Mutating a nanobody against serine acetyltransferase

The target is serine acetyltransferase from Ruminococcus sp. YH-rum2234.

Target sequence: MSFYYCQSRKERFVYRITHDPIFYIAKYIRLLRIEEYYFNVKKGKVGTFFYLWSFRRKNNIGNKLGIKIPKNTFGPGLTIYHHGEIIVNEKAQIGADAKLHGGNCIGNNGKNDEAPQIGDGLDLGIGAKIIGDVSLGNNICVGANAVVTKSFSGDNLTLIGIPARKR

Starting nanobody, numbered sequentially along the chain: QVQLVESGGGLVQAGDSLRLSCAASGLTFSYFIFGWFRQAPGREREFVASINKTGRTDYGTDSVKGRFAISRDNAKNTMYLQMNSLKPEDTAVYYCAAAPFPPRSGEYDYWGQGTQVTVSS

The predicted pose of the binder on its target:
Amino acid sequence: MSFYYCQSRKERFVYRITHDPIFYIAKYIRLLRIEEYYFNVKKGKVGTFFYLWSFRRKNNIGNKLGIKIPKNTFGPGLTIYHHGEIIVNEKAQIGADAKLHGGNCIGNNGKNDEAPQIGDGLDLGIGAKIIGDVSLGNNICVGANAVVTKSFSGDNLTLIGIPARKR
Amino acid sequence: QVQLVESGGGLVQAGDSLRLSCAASGLTFSYFIFGWFRQAPGREREFVASINKTGRTDYGTDSVKGRFAISRDNAKNTMYLQMNSLKPEDTAVYYCAAAPFPPRSGEYDYWGQGTQVTVSS
Repeated sequence: MSFYYCQSRKERFVYRITHDPIFYIAKYIRLLRIEEYYFNVKKGKVGTFFYLWSFRRKNNIGNKLGIKIPKNTFGPGLTIYHHGEIIVNEKAQIGADAKLHGGNCIGNNGKNDEAPQIGDGLDLGIGAKIIGDVSLGNNICVGANAVVTKSFSGDNLTLIGIPARKR
Repeated sequence: QVQLVESGGGLVQAGDSLRLSCAASGLTFSYFIFGWFRQAPGREREFVASINKTGRTDYGTDSVKGRFAISRDNAKNTMYLQMNSLKPEDTAVYYCAAAPFPPRSGEYDYWGQGTQVTVSS
């Protein structure tokens, strides 16, 4: 399931010493999950320290990669294929096994504080964005550079264009 | 140490209302998704309702949706299930459940011990 955790020890070492983006993306996701672990269940002052430590380290890497993903926005199995601008609003809720291809935004529309609510299996193509009070089902594929601004009922849809529509 | 404690169950007559409460401790309540499940004897546990961190709700069947309402009070770290127009088929042990991010169906991280609801005709 975890794209980043099936790599050999040699591959991980090479990625580390060459500063390959995939090493830092994997570390970002790991720190996101550590941040959630120490934040979500209260573990006293030691737990608060590790929450803050992991959050700071995640931010340091995120600032370099152009990635900002708040805690508790994605279910398990998140895969990020490419770094670059990835901005997610803290109120967004996305299910398991999401795939982000880079250049993505999942956020509010500036008119209200509502953010997208999305099921499992989201596949968000490079440059694709989901903006506003948007509800989507499971296994939704959003084409490259598409901009989703309204809800679509049903599962297993492909959305394309600006504004996005069913293909 | 996460604890979810259900309360408000009991024996009622068909047509009555009950409100179940789920008090949560040991977790950062406002960042969790909560759900209610029920299990009648000899049956599999079934989904009743869920509420996400922004207050959006989902219900298991149309019959439940028209009669039951899930809500949350972040200030009191408590989630509720208002059950109206109760029927004998609603008789079950009701469980609250919690997860910090959207779970796959029925894959919640934390569970309460349950509260019995019995509806007599």

All structures and changes in binding described here come from computer prediction, with nothing measured at the bench.

The first candidate carries Lys53→Met/Thr54→Val/Phe101→Asn and ranks far lower than the starting design. In the starting nanobody's CDR2, Lys53 hydrogen-bonds to the backbone of target Asn72 and Thr54 rests against target Lys91, while Phe101 in CDR3 covers target Phe74, Gly75 and Pro76. The mutations remove polar groups from one loop and a hydrophobic ring from the other. No reliable complex emerges to show which loss matters.

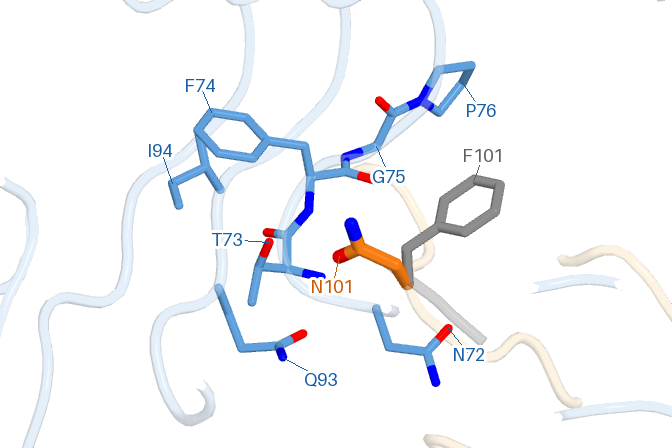
Phe101→Asn near target Phe74, Gly75 and Pro76, with the old side chain in gray, the new one in orange and target residues in blue. Here and below, any dashes link polar atoms that lie close in one sampled model; the text goes by what most predictions agree on, which may be fewer bonds.

With Thr28→Asp/Tyr31→Asn/Pro100→Ala, predicted affinity falls sharply, and the binding mode becomes uncertain. Thr28 in CDR1 normally hydrogen-bonds to the backbone of target Phe39 and Asn40. Tyr31 lies against target Phe39, Lys71 and Asn72, and Pro100 in CDR3 touches target Asn40. Adding a charge while shrinking the neighboring side chains may undermine this patch.

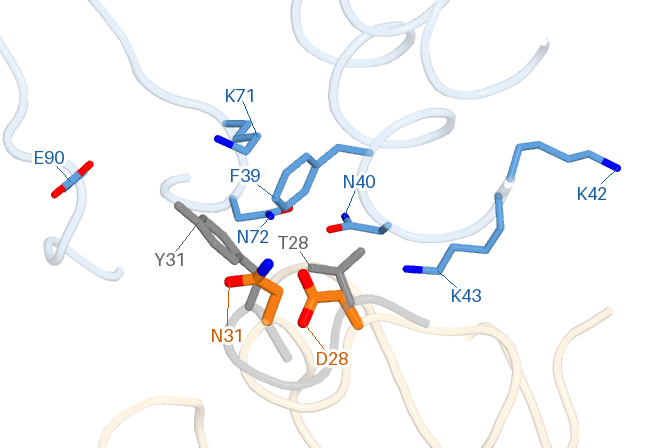
Thr28→Asp and Tyr31→Asn around target Phe39, Asn40, Lys71 and Asn72.

Gly26→Ser/Tyr31→Phe/Arg56→Tyr/Phe101→Tyr scores far below the starting design. The aromatic swaps look mild, but Tyr56 cannot make the salt bridges that Arg56 in CDR2 forms with target Glu114 and Asp133. Serine also restricts CDR1 where Gly26 bonds, backbone to backbone, with target Lys42. Without a trustworthy structure, the cause stays open.

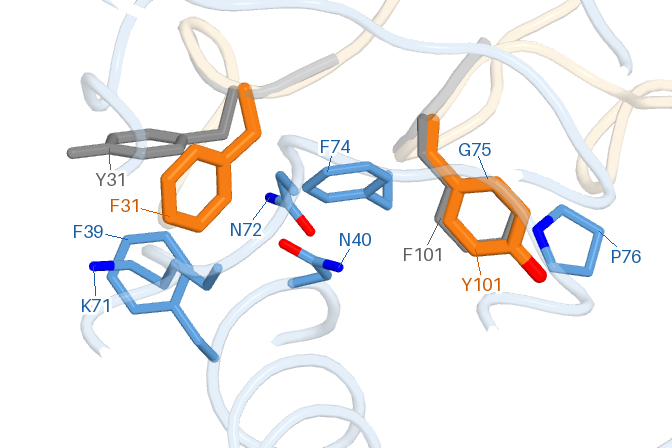
Tyr31→Phe and Phe101→Tyr, overlaid on the earlier design's pose, near target Phe39, Asn72 and Phe74.

Lys53→Arg is predicted to improve binding. Lysine hydrogen-bonds to the backbone of target Asn72, and arginine keeps that bond while also reaching the backbone of target Glu90 and Ala92. Its broad guanidinium group likely suits this site because it can donate hydrogen bonds in several directions. The nanobody's Tyr31 also gains a backbone hydrogen bond to target Asn72. This candidate becomes the current lead.

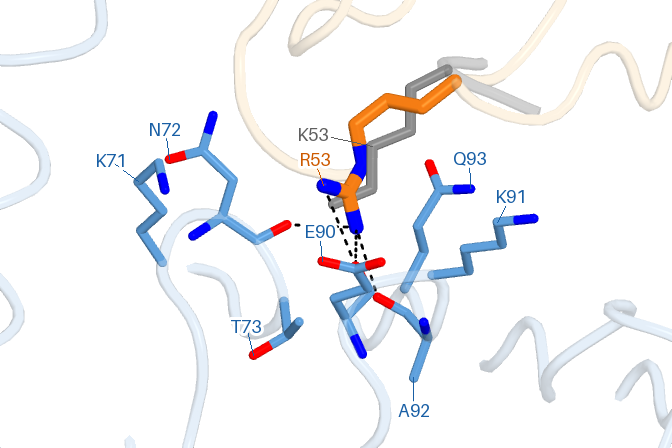
Lys53→Arg among target Asn72, Glu90 and Ala92.

For Asn52→Tyr, in CDR2, the predicted effect is negative. Tyrosine still touches target Gln93 but loses the hydrogen bond that asparagine makes to target Gln117. A new contact between the nanobody's Pro102 and target Gly95 apparently does not compensate, which suggests that a short, well-placed polar group is worth more here than bulk.

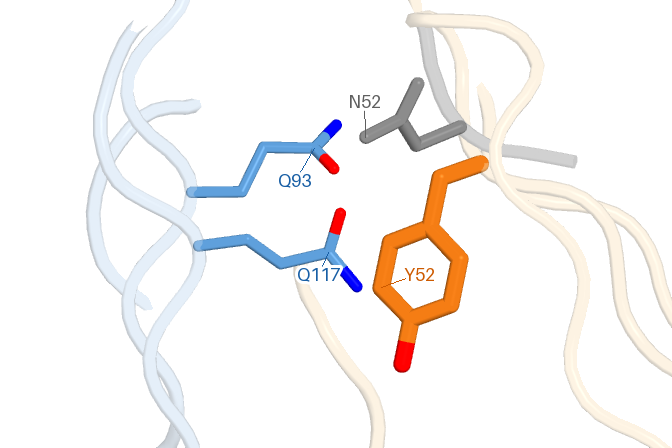
Asn52→Tyr beside target Gln93 and Gln117.

Thr28→Asp/Phe32→Tyr/Phe101→Asn ranks much lower than the current lead and yields no dependable pose. In the lead, Thr28 and its CDR1 neighbor Phe32 both touch target Asn40, and Phe101 rests on target Glu36, Asn72, Phe74 and Gly75. Each mutation adds polarity to a packed surface, which may make it costlier to bury.

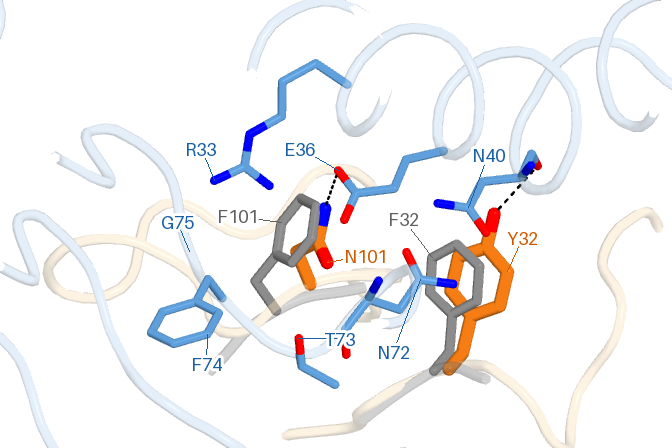
Phe101→Asn and Phe32→Tyr near target Glu36, Asn40, Asn72 and Phe74.

Tyr31→Arg is predicted to impair binding severely. The complex is too uncertain to read, but this time the loss traces to a single position. The tyrosine ring lies against target Phe39, Lys71 and Asn72, and a flexible arginine probably replaces that flat surface poorly while bringing a positive charge near the target's lysine.

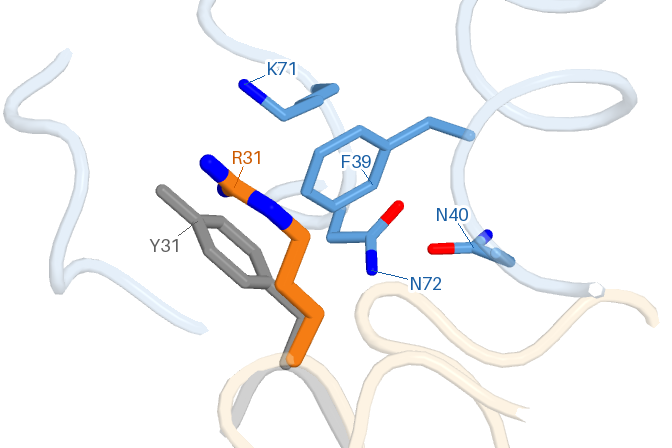
Tyr31→Arg, overlaid on the earlier design's pose, beside target Phe39, Lys71 and Asn72.

Predicted affinity falls steeply with Leu27→Thr/Thr28→His/Phe32→Trp/Pro100→Ala. Leu27 in CDR1 only grazes the target, whereas Thr28, Phe32 and Pro100 all meet target Asn40. Histidine and tryptophan could crowd that residue, and alanine could loosen CDR3, but the modelled placement is too doubtful to tell.

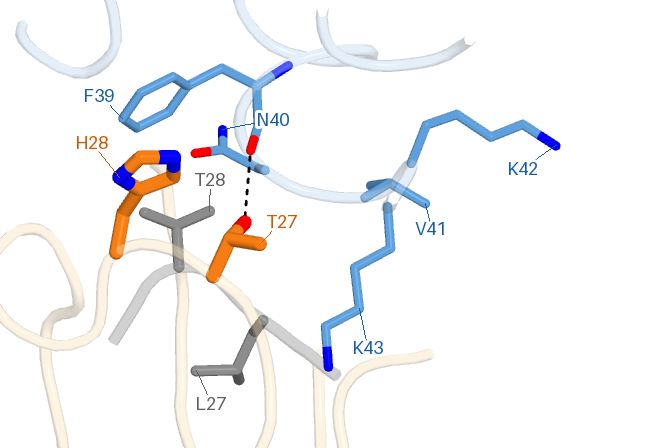
Thr28→His and Leu27→Thr along target Phe39 to Lys43.

Thr28→Lys scores far below the current lead, with no convincing fit to the target. Threonine sits snugly against target Phe39 and Asn40 and hydrogen-bonds to their backbone. A long, charged side chain seems ill suited to such close quarters, especially with target Lys42 and Lys43 nearby.

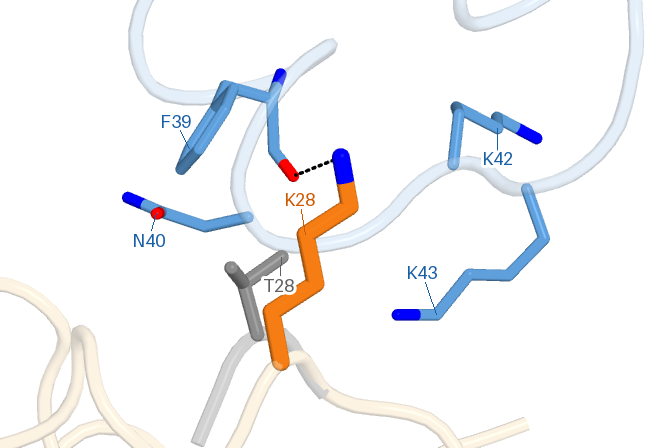
Thr28→Lys near target Phe39, Asn40, Lys42 and Lys43.

Thr54→Asn/Arg56→Lys/Arg104→Lys/Tyr110→Trp has a positive predicted effect. Asn54 adds a hydrogen bond to the backbone of target Lys91, where threonine only made contact. In CDR3, Trp110 settles against target Val41, which tyrosine merely brushes in the lead, and Lys104 preserves arginine's salt bridge to target Asp97. Lys56 stays against target Gln117 but gives up the salt bridges to target Glu114 and Asp133. The gains plausibly outweigh that loss, though no mutation can be credited alone. All four pass into the current lead.

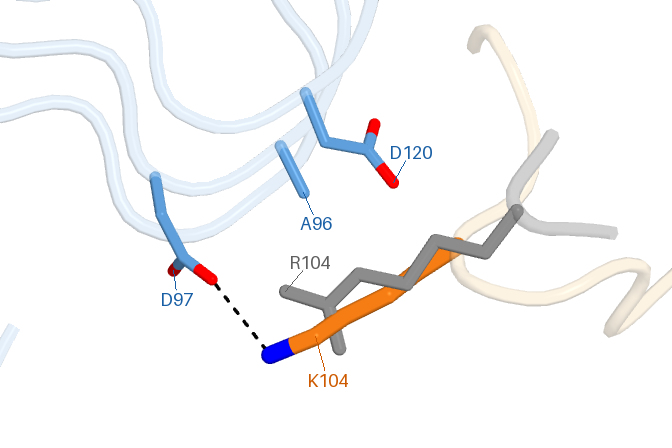
Arg104→Lys near target Ala96, Asp97 and Asp120.

Tyr31→His/Phe101→Leu/Pro102→Lys ranks far lower. His31 keeps only the contact with target Phe39, and Leu101 lies against target Arg33 and Glu36. In CDR3, Lys102 trades proline's contact with target Ile94 for a salt bridge to target Asp120. Farther away, the nanobody's Val2 leaves target Val41, and Gly26 and Thr28 lose their bonds to target Lys42 and Phe39. A new salt bridge appears to be poor compensation for loosening CDR1.

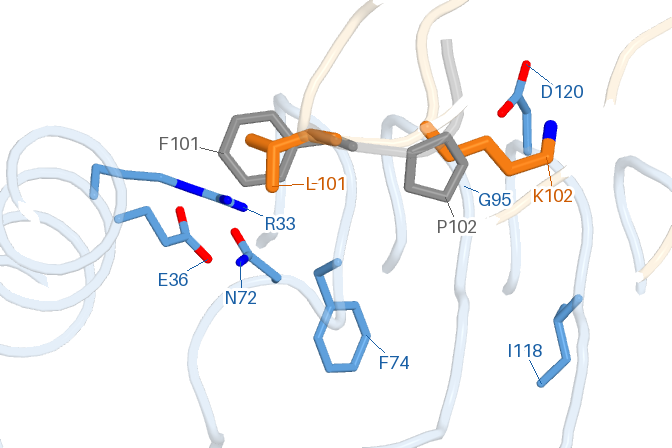
Phe101→Leu and Pro102→Lys near target Arg33, Glu36, Gly95 and Asp120.

The predicted effect of Gly26→Trp/Thr28→Val/Phe32→Tyr/Phe101→Ala is strongly negative, and no credible complex forms. Tryptophan puts bulk where Gly26 meets the backbone of target Lys42. Valine matches threonine's shape but lacks its hydroxyl, and alanine leaves little of the packing surface at position 101. Any of these could contribute, as could the hydroxyl added at position 32.

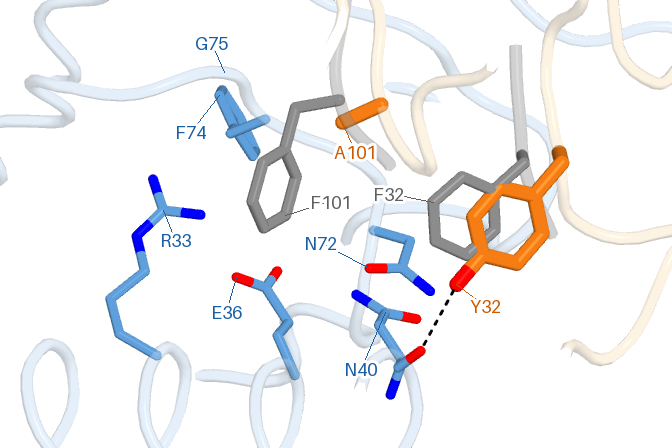
Phe101→Ala and Phe32→Tyr around target Glu36, Asn40, Asn72 and Phe74.

Predicted affinity drops a long way with Thr28→Pro. Proline still touches target Phe39 and Asn40, but it has neither a hydroxyl nor a backbone NH, and the hydrogen bonds to both residues disappear. The nanobody also loses Val2's contact with target Val41, Gly26's bond to target Lys42 and Tyr31's bond to target Asn72. Hydrogen bonding at position 28 thus seems to hold the surrounding loop in place.

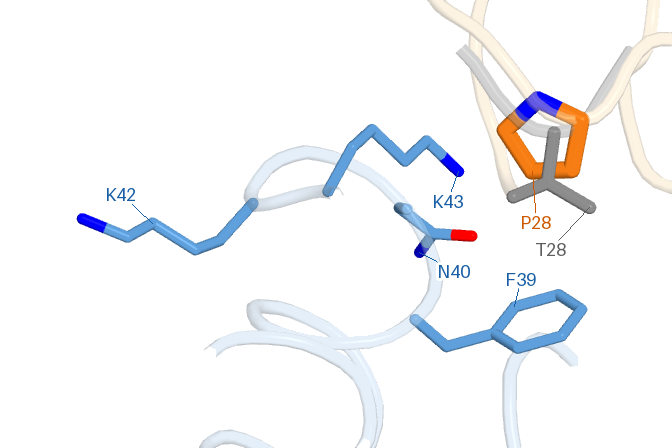
Thr28→Pro beside target Phe39, Asn40 and Lys42.

Gly26→Lys/Asn54→His/Pro100→Arg scores well below the current lead. The mutations alter residues that bond to the backbone of target Lys42 and Lys91 and replace a compact proline against target Asn40. Larger side chains may not fit these sites, although the unresolved pose leaves this a guess.

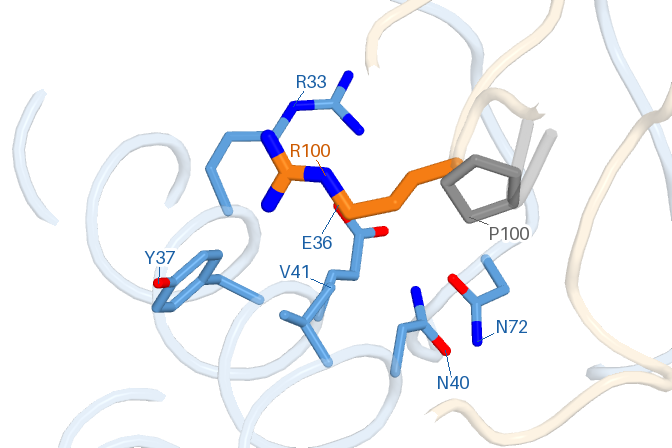
Pro100→Arg near target Glu36, Tyr37, Asn40 and Val41.

Leu27→Thr/Thr28→Gln/Arg53→Phe/Lys56→His is predicted to impair binding greatly, leaving the nanobody without a settled position. Phenylalanine cannot supply the hydrogen bonds that Arg53 makes to the backbone of target Asn72 and Glu90. Glutamine may be too long for position 28, and histidine is mostly uncharged beside an acidic patch of the target. These effects cannot be separated.

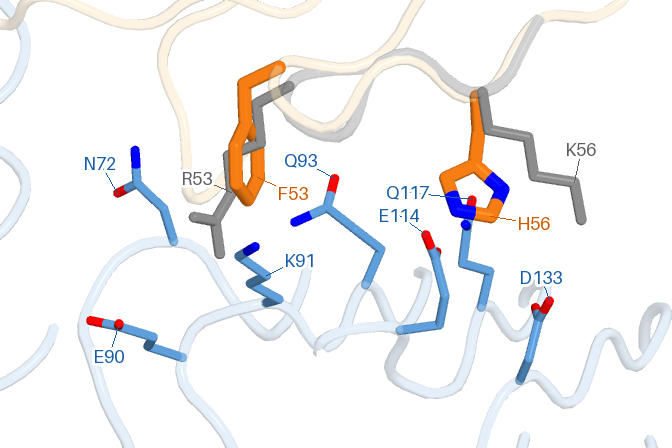
Arg53→Phe and Lys56→His, overlaid on the earlier design's pose, near target Asn72, Glu90, Glu114 and Gln117.

Leu27→Asp/Thr28→Met/Pro102→Tyr/Lys104→His ranks much lower, again without an interpretable complex. Methionine has no polar group to offer the backbone of target Phe39. Tyrosine is far bulkier than the proline resting on target Ile94 and Gly95, and histidine is unlikely to sustain the salt bridge to target Asp97.

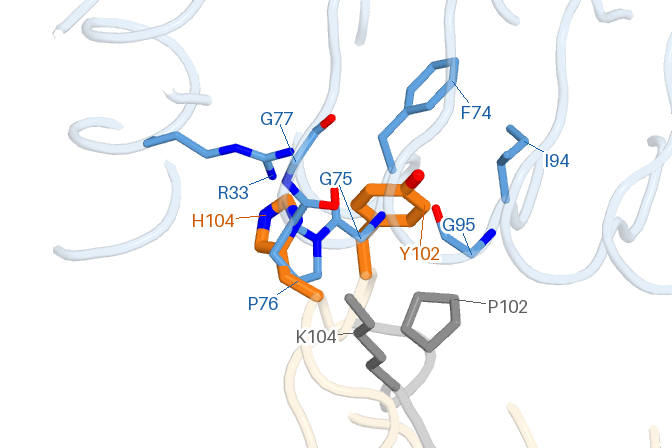
Lys104→His and Pro102→Tyr, overlaid on the earlier design's pose, near target Phe74, Ile94 and Gly95.

With Leu27→Met/Thr28→Asn/Phe101→Leu, predicted affinity rises. Asn28 keeps threonine's hydrogen bonds to target Phe39 and Asn40, probably because it too is small, neutral and polar. Met27, like leucine, hardly meets the target. Leu101 retains contact with target Glu36 and Asn72 but leaves Phe74 and Gly75. The nanobody's Pro102 shifts from target Gly95 to Gly75, and Tyr31 lets go of target Asn72. These contacts do not clearly explain the gain, but they show that leucine can be accommodated at position 101, despite its earlier appearance in a low-ranking candidate. All three mutations are kept.

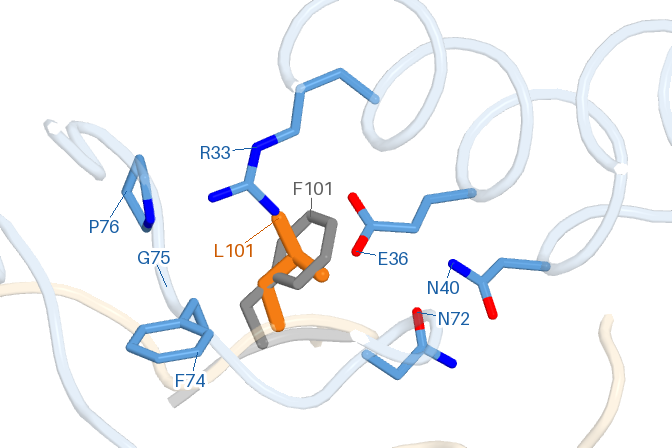
Phe101→Leu near target Glu36, Asn72, Phe74 and Gly75.

The resulting lead is the best design of the series. It carries Leu27→Met/Thr28→Asn/Lys53→Arg/Thr54→Asn/Arg56→Lys/Phe101→Leu/Arg104→Lys/Tyr110→Trp, has a confidently predicted interface and ranks far higher than the starting nanobody.

Final sequence: QVQLVESGGGLVQAGDSLRLSCAASGMNFSYFIFGWFRQAPGREREFVASINRNGKTDYGTDSVKGRFAISRDNAKNTMYLQMNSLKPEDTAVYYCAAAPLPPKSGEYDWWGQGTQVTVSS

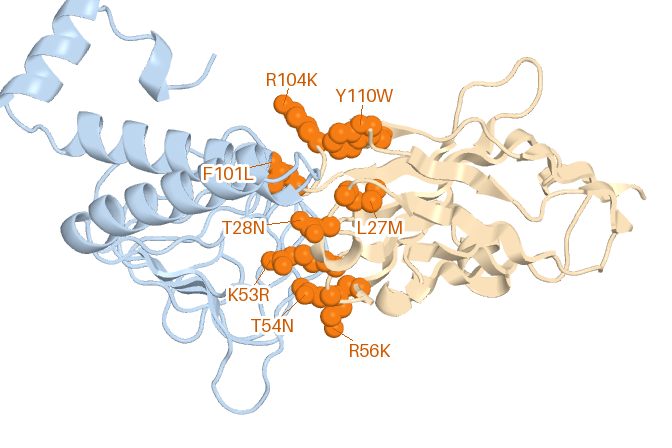
The whole final complex, with the target in pale blue, the nanobody in pale orange and the side chains that differ from the start as orange spheres.

Against this target, the predictions favor a binder that hydrogen-bonds to exposed backbone. Along target Phe39 to Lys42, that means glycine at nanobody position 26 and a small, neutral, polar residue, threonine or asparagine, at 28. Tyr31, Phe32 and Pro100 pack around the same stretch, with Val2 and Trp110 against target Val41.

In CDR2, the predictions favor Asn52 for target Gln117, Arg53 for the backbone around target Glu90, and Asn54 for the backbone of target Lys91. Positive residues at 56 and 104 complement the target's acidic groups, and in the final model these lysines pair with target Glu114 and Asp97. Position 101 takes a sizable hydrophobic side chain, leucine or phenylalanine, next to a compact Pro102.

The clearest mutations to avoid, each tested alone, are lysine or proline at 28, arginine at 31 and, less severely, tyrosine at 52. The other preferences rest on modelled contacts and combined mutations, so they are more tentative.